# Designing an antibody against the E9imm peptide

The antibody Fv studied here covers a patch of helices and loops on the E9imm peptide from Alphaproteobacteria. This surface is rich in acidic side chains, set among an arginine, a tryptophan and several aliphatic residues.

Target sequence: MAVEKNKELAISLINELRSGCCPDERQEEIASILDKLLPDSNYWDYLIDHVPELSAEEVVERAFDSKPIIL

Starting design: VH: EVQLVESGGGVVQPGGSLRLSCVASGFTFSDYSFNWVRQAPGKGLEWVAFVNYDGSRQYYAESVRGRFTISRDDSKNTVFLQMDSLRPEDTAIYYCAKEAPSEYGGSYRSRFDHWGQGTLVTVSS VL: QSALTQPASVSGSPGQSITISCTGTSSKVVRIDYVSWYRQHPGEAPKAIIFDVSKRPSGISNRFSGSKFGNTASLTISGLQAEDEADYYCAAPGLLYEALFGGGTKVTVL

Computed backbone of the complex, before any changes:
Amino acid sequence: MAVEKNKELAISLINELRSGCCPDERQEEIASILDKLLPDSNYWDYLIDHVPELSAEEVVERAFDSKPIIL
Amino acid sequence: EVQLVESGGGVVQPGGSLRLSCVASGFTFSDYSFNWVRQAPGKGLEWVAFVNYDGSRQYYAESVRGRFTISRDDSKNTVFLQMDSLRPEDTAIYYCAKEAPSEYGGSYRSRFDHWGQGTLVTVSS
Amino acid sequence: QSALTQPASVSGSPGQSITISCTGTSSKVVRIDYVSWYRQHPGEAPKAIIFDVSKRPSGISNRFSGSKFGNTASLTISGLQAEDEADYYCAAPGLLYEALFGGGTKVTVL
């Protein structure tokens, strides 16, 4: 199922982004991909908005769970 | 009273090193993230580096990545900036800035509610 | 190149209102919804004037107000006074932990 593959890709990209080693151009590329993969446009807040910091897995789960199934 | 006091600036030759310190008081240091922001003479503000509340994340402007290291020592209420391989373009006043509280606890949104007085770094041959 | 564009200078007479703009460029992710504004008098550290587009920190005069429209934030200073003569910077978060500053605006009170 594409959802599980998208979750795995998103987790990987978040870990790369959090490494602090990405060139600026790569950071922007990762953001563009994450915007397409994650249904919640507020995923950025989950990335930085917690004490303790959320794991990449937790960020992705929240991004998928925060949108009600109402389509 | 929230205070941030920077020190460690000085004059160095290109290729040299300096270590800046920012001693904080008047709040619970471990709840907050910190930034270094610099200002070259006659120029605007430029973000340099970030360290989060628990020290697990460090981020750098591309212009300093690989040369500067931000760190924190919560037992001393101090933020550090280790600056290596200094260049003339690093000449600036370096400010320590505290992240403002979020509505939901300590989080980073680039809101700098308190700034130190700055410490001058001059890199010249 | 700043990721946020501000006019280099703005001037006004005492008692007038002035507005300083701050516009995100398309070259970087800029979260303008969290824009903050800082005033810097000569020889001093910056001081926060506005957070989150329009919120004034404690102790900041209600002569300072902020707004946004699209990708442009604005700082308005009403009842302009001599002490308002300073440099003003907008800032906003980028993608993750970086802060993006505008180039600064020198306000002159005529």

All structures and binding effects described here are computed, not measured. Antibody residues carry H: for the heavy chain or L: for the light chain, target residues have no prefix, and numbering runs sequentially along each chain.

At the start, CDR-H2 meets Arg18, Val51 and Glu53, while CDR-H3 faces Asp45 and Asp49. The light-chain loops gather around Trp44 and reach Leu17, Glu28 and Ile48. Each trial is compared with the working design, the best one so far.

## Trial 1: L:R31E

L:Arg31 in CDR-L1 rests against Trp44. What happens when glutamate reverses its charge?

Prediction: The substitution is expected to diminish binding and is dropped. Glutamate finds no steady partner, and L:Tyr34 and L:Pro93 also leave Trp44, although L:Leu95 and L:Leu96 move against it. A long, positive side chain probably suits the electron-rich ring better.

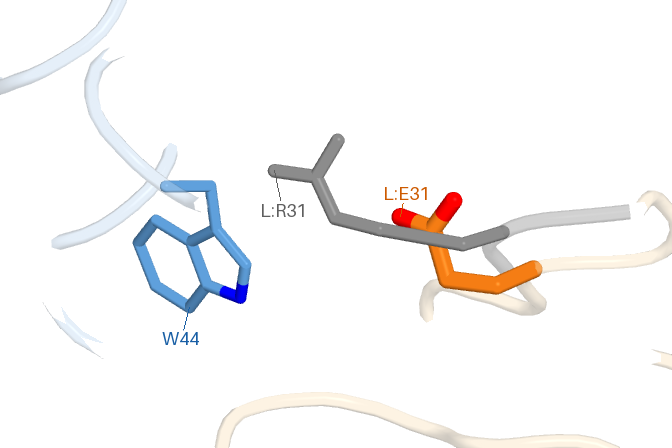
L:R31E beside Trp44, with the old side chain gray, the new one orange and the target blue. Here and below, any dashes link polar atoms that lie close in one sampled model; the discussion ignores those that don't recur across predictions.

## Trial 2: L:E98D

L:Glu98 in CDR-L3 has no lasting contact with the target. Does shortening it to aspartate matter?

Prediction: The change is computed to boost binding, and it enters the working design. Aspartate makes no steady contact either, so the effect is probably indirect. L:Leu95 now lies against Trp44, L:Leu96 meets Arg18, and L:Tyr97 hydrogen-bonds to Glu53. In exchange, L:Tyr34 and L:Pro93 leave Trp44, and H:Tyr59 loses its bond to the Arg18 backbone.

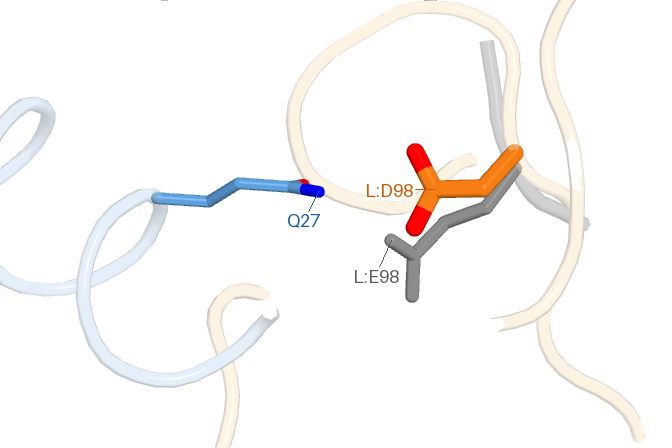
L:E98D, shown with Gln27.

## Trial 3: H:S102K

H:Ser102 in CDR-H3 only grazes Asp49. What does a longer, positive lysine do here?

Prediction: Modelled binding stays about level, so serine remains. Lysine hydrogen-bonds to the Asp49 backbone and leans on Val51, but L:Val29 loses Glu28 and H:Tyr59 loses Gly20. The gains and losses may cancel.

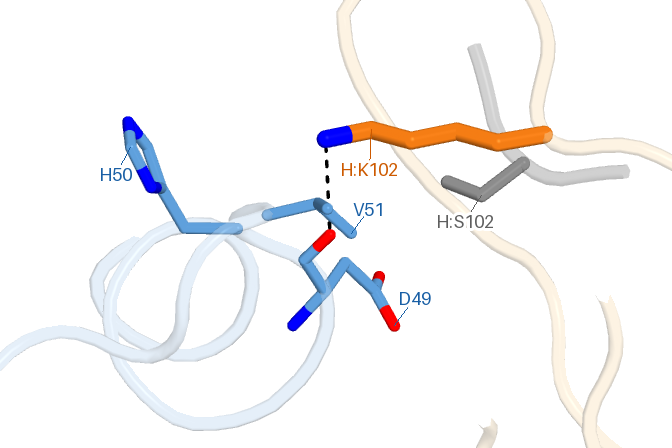
H:S102K near Asp49, His50 and Val51.

## Trial 4: H:Y53R

H:Tyr53 in CDR-H2 lies against Val51. How does arginine fare in its place?

Prediction: Arginine is predicted to diminish binding and is set aside. It still touches Val51, but L:Tyr97 trades its hydrogen bond with Glu53 for one with the Ileu-free backbone of Ile48, and contacts with Arg18 and Gly20 lapse. A flexible, charged chain may fit here less well than tyrosine.

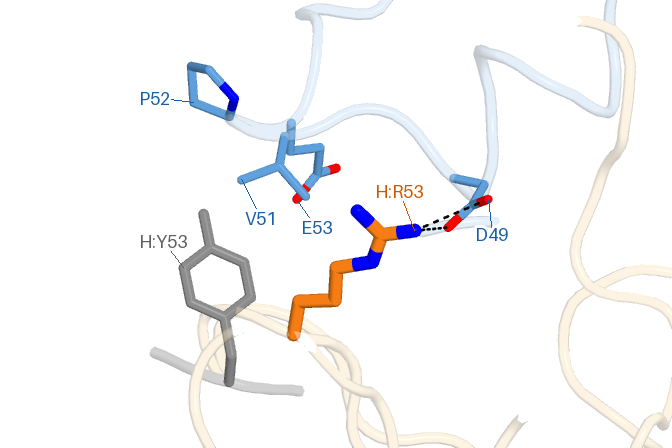
H:Y53R with Asp49, Val51, Pro52 and Glu53.

## Trial 5: H:Y53F

Phenylalanine keeps the ring that H:Tyr53 sets against Val51. What follows from removing only the hydroxyl?

Prediction: This is expected to diminish binding, so tyrosine stays. The ring still meets Val51, while L:Leu96 leaves Arg18. The hydroxyl may help through the bond to the Glu53 backbone seen at the start, but the working design lacks that bond, so the explanation is tentative.

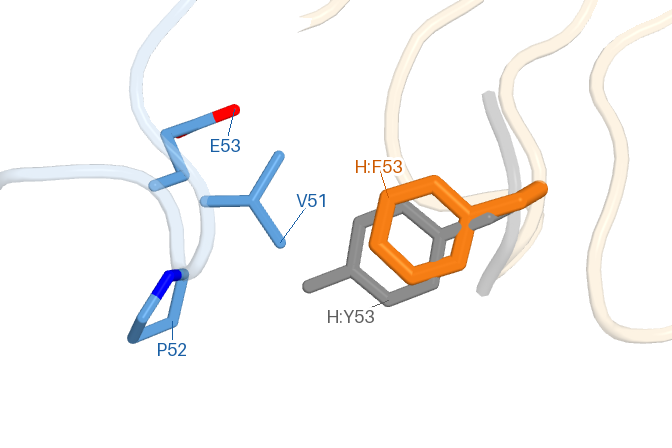
H:Y53F beside Val51, Pro52 and Glu53.

## Trial 6: H:Y53K

What if lysine, a flexible chain with a charged tip, replaces the H:Tyr53 ring on Val51?

Prediction: Computed binding diminishes, and tyrosine is kept. Lysine hardly reaches Val51, and the light chain loses contacts with Arg18, Asp45 and Glu53. Together, the substitutions here suggest that both ring and hydroxyl contribute.

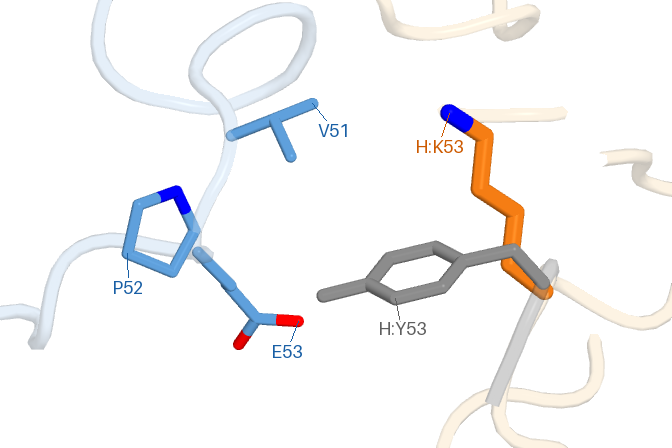
H:Y53K with Val51, Pro52 and Glu53.

## Trial 7: H:R57D/L:Y34H

H:Arg57 in CDR-H2 forms a salt bridge with Glu53 and, despite their like charges, lies against Arg18 and bonds to its backbone. L:Tyr34 in CDR-L1 hydrogen-bonds to Asp45. What comes of making them aspartate and histidine?

Prediction: The pair is predicted to diminish binding sharply and is discarded. No reliable bound arrangement emerges, so the new contacts are unknown. Aspartate could repel Glu53, but the two effects cannot be separated.

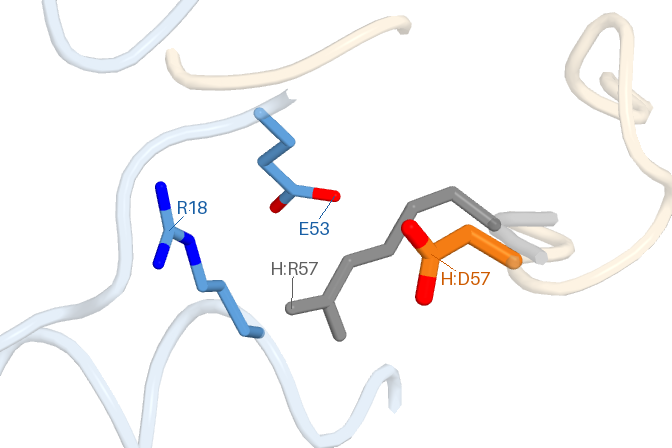
The H:R57D site with Arg18 and Glu53.

## Trial 8: H:S107N

H:Ser107 in CDR-H3 touches Asp49 and hydrogen-bonds to its backbone. How does the larger asparagine compare?

Prediction: Binding is expected to be essentially unchanged, and serine stays. Asparagine only brushes Asp49, while L:Arg31 gains a salt bridge with Asp45 that may offset the loss.

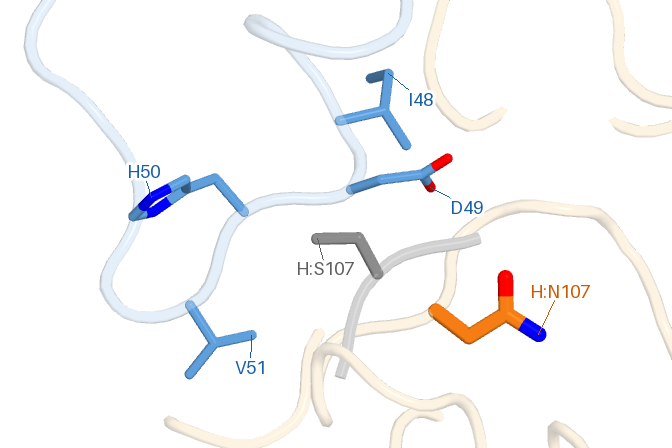
H:S107N near Ile48, Asp49, His50 and Val51.

## Trial 9: L:K28S

L:Lys28 in CDR-L1 forms a salt bridge with Asp24. What is the effect of a small, neutral serine?

Prediction: Serine diminishes modelled binding and is not adopted. The complex cannot be placed with confidence, so contacts offer no explanation. Lysine's length or charge may help seat the loop on this acidic surface.

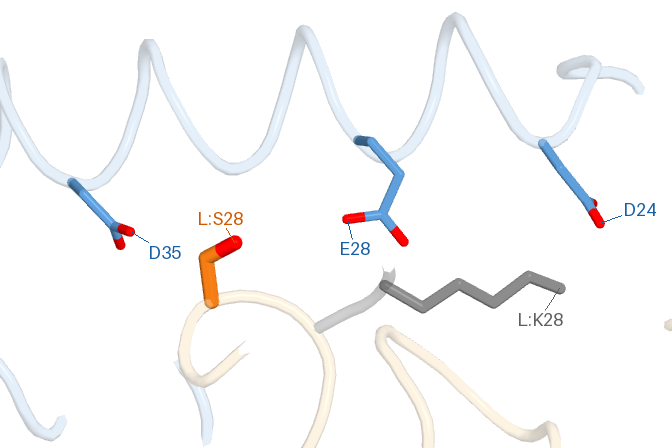
L:K28S laid onto the earlier design's pose, with Asp24, Glu28 and Asp35.

## Trial 10: L:R31V

L:Arg31 lies against Trp44. How does a compact, hydrophobic valine serve beside that ring?

Prediction: Valine is computed to diminish binding, so arginine remains. It makes no steady contact, and links to Gly20, Glu28 and the Arg18 backbone are lost elsewhere, although L:Leu96 gains Gln27. Like glutamate, valine probably lacks the reach and flat, positive tip that suit Trp44.

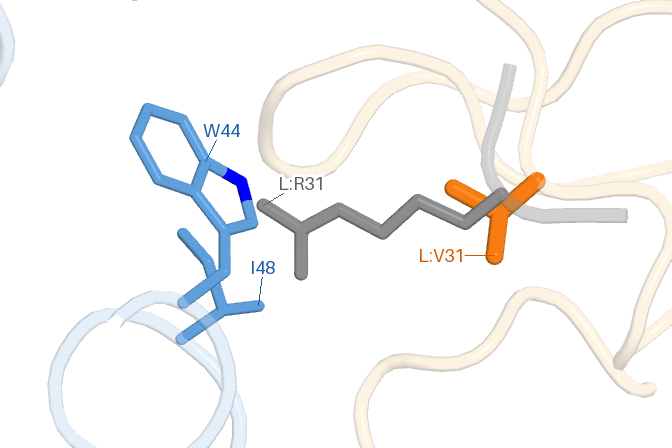
L:R31V with Trp44 and Ile48.

## Trial 11: H:Y104G/H:R109K

In CDR-H3, H:Tyr104 and H:Arg109 both touch Asp49, and the arginine forms salt bridges with Asp45 and Asp49. What happens when they become glycine and lysine?

Prediction: Together they are predicted to boost binding, and both join the working design. Lysine keeps the salt bridges and also rests on Trp44, while glycine scarcely meets Asp49. Removing the ring may let the loop settle, or lysine may fit better, but neither is tested alone.

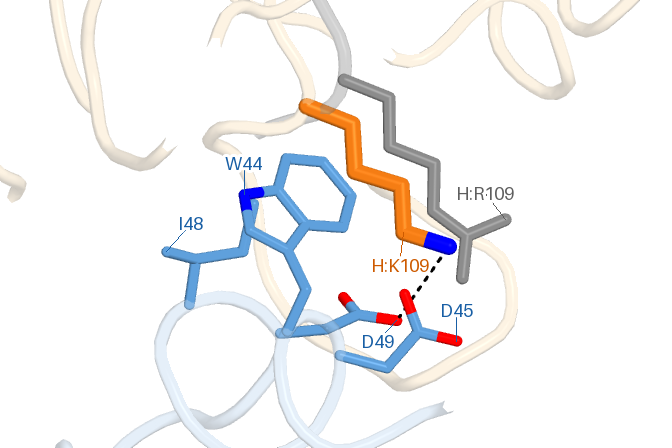
H:R109K among Trp44, Asp45, Ile48 and Asp49.

## Trial 12: H:R57W

H:Arg57 now lies against Arg18 and Glu53, forming a salt bridge with the latter. What does a broad, uncharged tryptophan do there?

Prediction: Expected binding diminishes greatly, and arginine is retained. Tryptophan merely skims Arg18, the salt bridge disappears, and H:Tyr53 and H:Tyr59 lose hydrogen bonds to the target backbone. Pairing with Glu53 seems to outweigh any repulsion from Arg18.

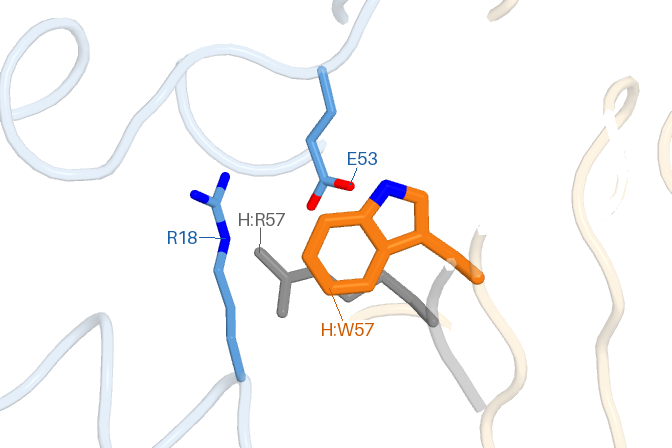
H:R57W beside Arg18 and Glu53.

## Trial 13: H:Y108H/L:R31K

H:Tyr108 in CDR-H3 lightly touches Ile48 and Asp49, and L:Arg31 rests on Trp44. How do their chemical relatives, histidine and lysine, compare?

Prediction: The combination is computed to diminish binding steeply and is dropped. Histidine grazes Asp49, while lysine leaves Trp44 and just reaches Asn42. Packing against Gln27 and Ile48 is also lost elsewhere. Positive charge alone may not replace L:Arg31, though the histidine could share the blame.

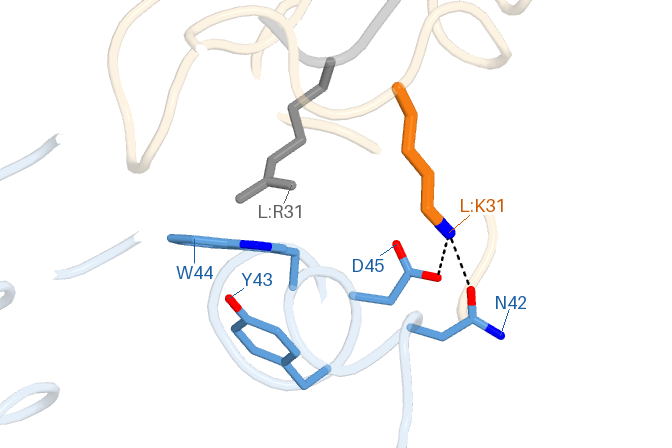
L:R31K with Asn42, Tyr43, Trp44 and Asp45.

## Trial 14: H:G106L

H:Gly106 in CDR-H3 makes only glancing contact with Val51. What does adding a leucine side chain bring?

Prediction: Little changes in predicted binding, so glycine stays. Leucine lies against Asp45 and Asp49, and its neighbours gain backbone hydrogen bonds to Asp49 and Val51. However, L:Tyr34 loses its bond to Asp45, and H:Tyr59 gives up Leu17 and Gly20 while bonding to Gln27. The exchange appears roughly even.

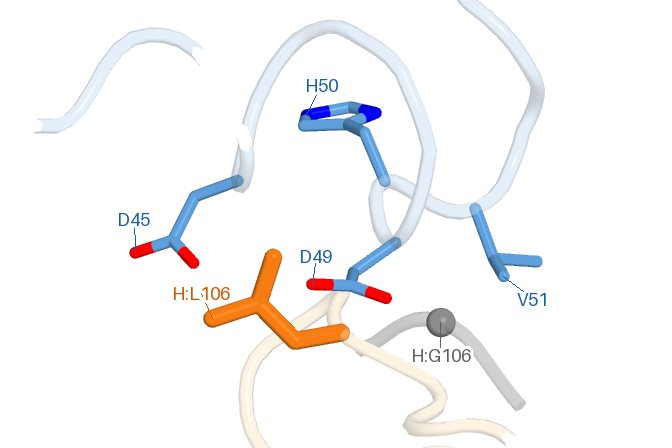
H:G106L near Asp45, Asp49, His50 and Val51.

## Trial 15: H:Y53L/H:R57W

H:Tyr53 touches Val51 and bonds to the Glu53 backbone, while H:Arg57 spans Arg18 and Glu53. What if leucine and tryptophan make this part of CDR-H2 more hydrophobic?

Prediction: The pair is expected to diminish binding severely and is not kept. Leucine meets Val51 and tryptophan covers Arg18 and Glu53, but the hydrogen bond and salt bridge are gone. Packing alone apparently cannot replace these polar links.

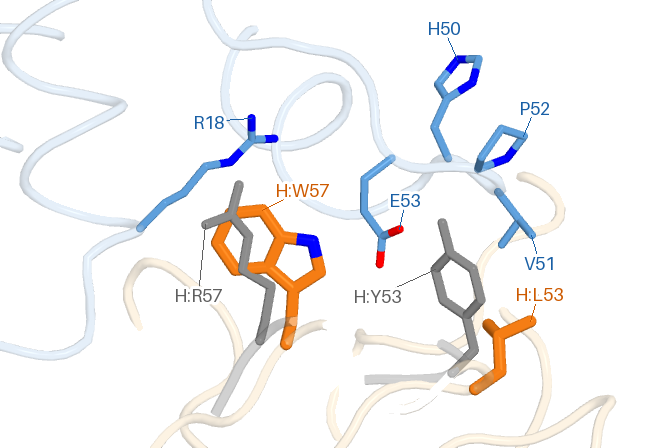
H:Y53L/H:R57W with Arg18, Val51 and Glu53.

## Trial 16: L:K28Y/L:Y34R

L:Lys28 pairs with Asp24, while L:Tyr34 touches Trp44 and hydrogen-bonds to Asp45. What results from tyrosine at the first position and arginine at the second?

Prediction: Modelled binding diminishes by a wide margin, leaving the working design as it is. L:Tyr28 rests on Glu28 without a bridge to Asp24, and L:Arg34 forms a salt bridge with Asp45 but leaves Trp44. H:Tyr59 also loses Leu17 and Gln27. Uncovering Trp44 may be costly, though neither substitution is isolated.

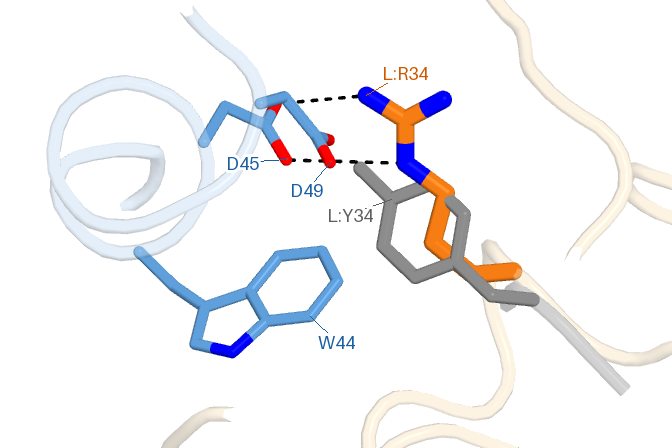
L:Y34R beside Trp44, Asp45 and Asp49.

## Trial 17: L:L95V

L:Leu95 in CDR-L3 sits among Leu17, Gln27 and Ala31, with its backbone hydrogen-bonded to Trp44. How does the shorter valine fare?

Prediction: Valine is predicted to boost binding strongly and enters the working design. It keeps those contacts and adds Glu28, while the L:Leu96 backbone gains a hydrogen bond to Trp44. The smaller side chain probably lets the loop sit closer. The salt bridge from L:Lys28 to Asp24 is lost, suggesting that this particular pairing is dispensable.

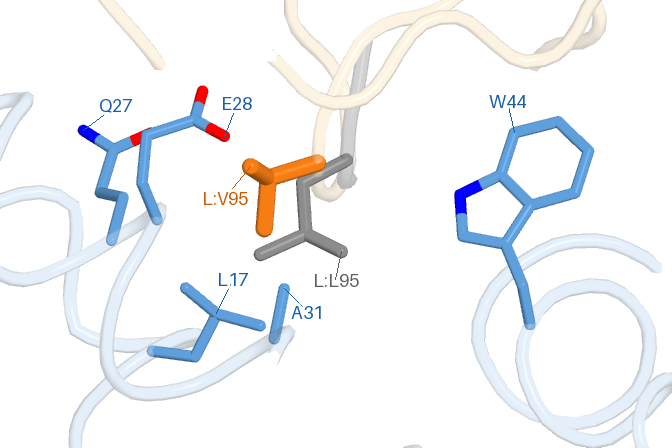
L:L95V among Leu17, Gln27, Glu28, Ala31 and Trp44.

## Trial 18: H:Y108G/L:R31T

H:Tyr108 now brushes Trp44 and Ile48, while L:Arg31 lies against Trp44. What follows from trimming them to glycine and threonine?

Prediction: The trimming diminishes computed binding and is rejected. Both new residues touch the target only faintly. L:Val30 reaches Trp44 and H:Gly105 bonds to Asp49, but hydrogen bonds to Glu28 and the Glu53 backbone lapse. The result fits a preference for L:Arg31, although the glycine may contribute.

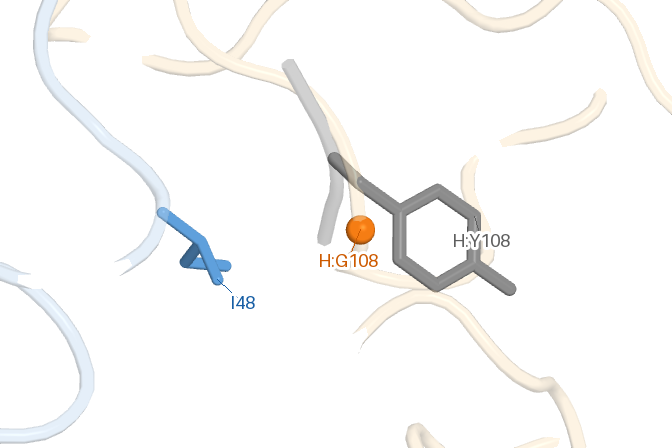
H:Y108G, shown with Ile48.

## The final design

The best design overall carries H:Y104G/H:R109K/L:L95V/L:E98D. Together these substitutions are predicted to boost binding greatly over the start, and the interface is modelled with confidence.

Final sequences: VH: EVQLVESGGGVVQPGGSLRLSCVASGFTFSDYSFNWVRQAPGKGLEWVAFVNYDGSRQYYAESVRGRFTISRDDSKNTVFLQMDSLRPEDTAIYYCAKEAPSEGGGSYKSRFDHWGQGTLVTVSS VL: QSALTQPASVSGSPGQSITISCTGTSSKVVRIDYVSWYRQHPGEAPKAIIFDVSKRPSGISNRFSGSKFGNTASLTISGLQAEDEADYYCAAPGVLYDALFGGGTKVTVL

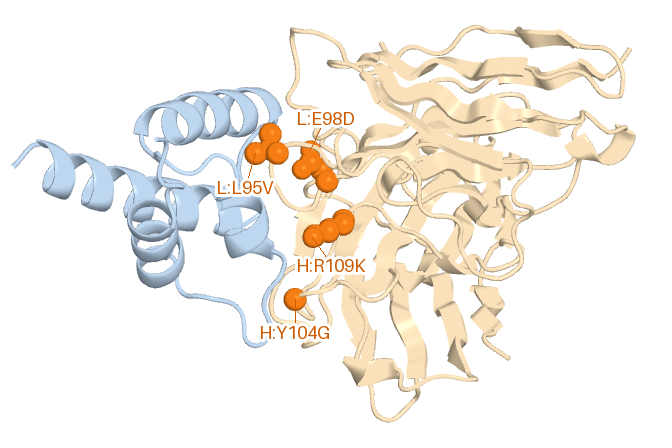
The whole final complex, with the target pale blue, the binder pale orange and side chains that differ from the start as orange spheres.

## What this target wants from a binder

The predictions favor a close fit around Trp44, supplied by L:Arg31, L:Tyr34, L:Pro93 and backbone hydrogen bonds from CDR-L3. Beside Leu17 and Ala31, the compact, hydrophobic L:Val95 is preferred to leucine, while L:Leu96 and L:Tyr97 cover Ile48. The short L:Asp98 appears to help indirectly.

At Val51 and Glu53, they favor packing combined with polar bonds: the ring and hydroxyl of H:Tyr53 and the positive charge of H:Arg57. Facing Asp49, the favored CDR-H3 combines a positive H:Lys109 with a small H:Gly104, a benefit established only for the pair.

The changes to avoid are replacing H:Tyr53 or L:Arg31, removing the charge of H:Arg57, and shortening L:Lys28 to serine. Larger side chains at H:Ser102, H:Gly106 or H:Ser107 bring no predicted gain, so each new contact needs weighing against those lost across the interface.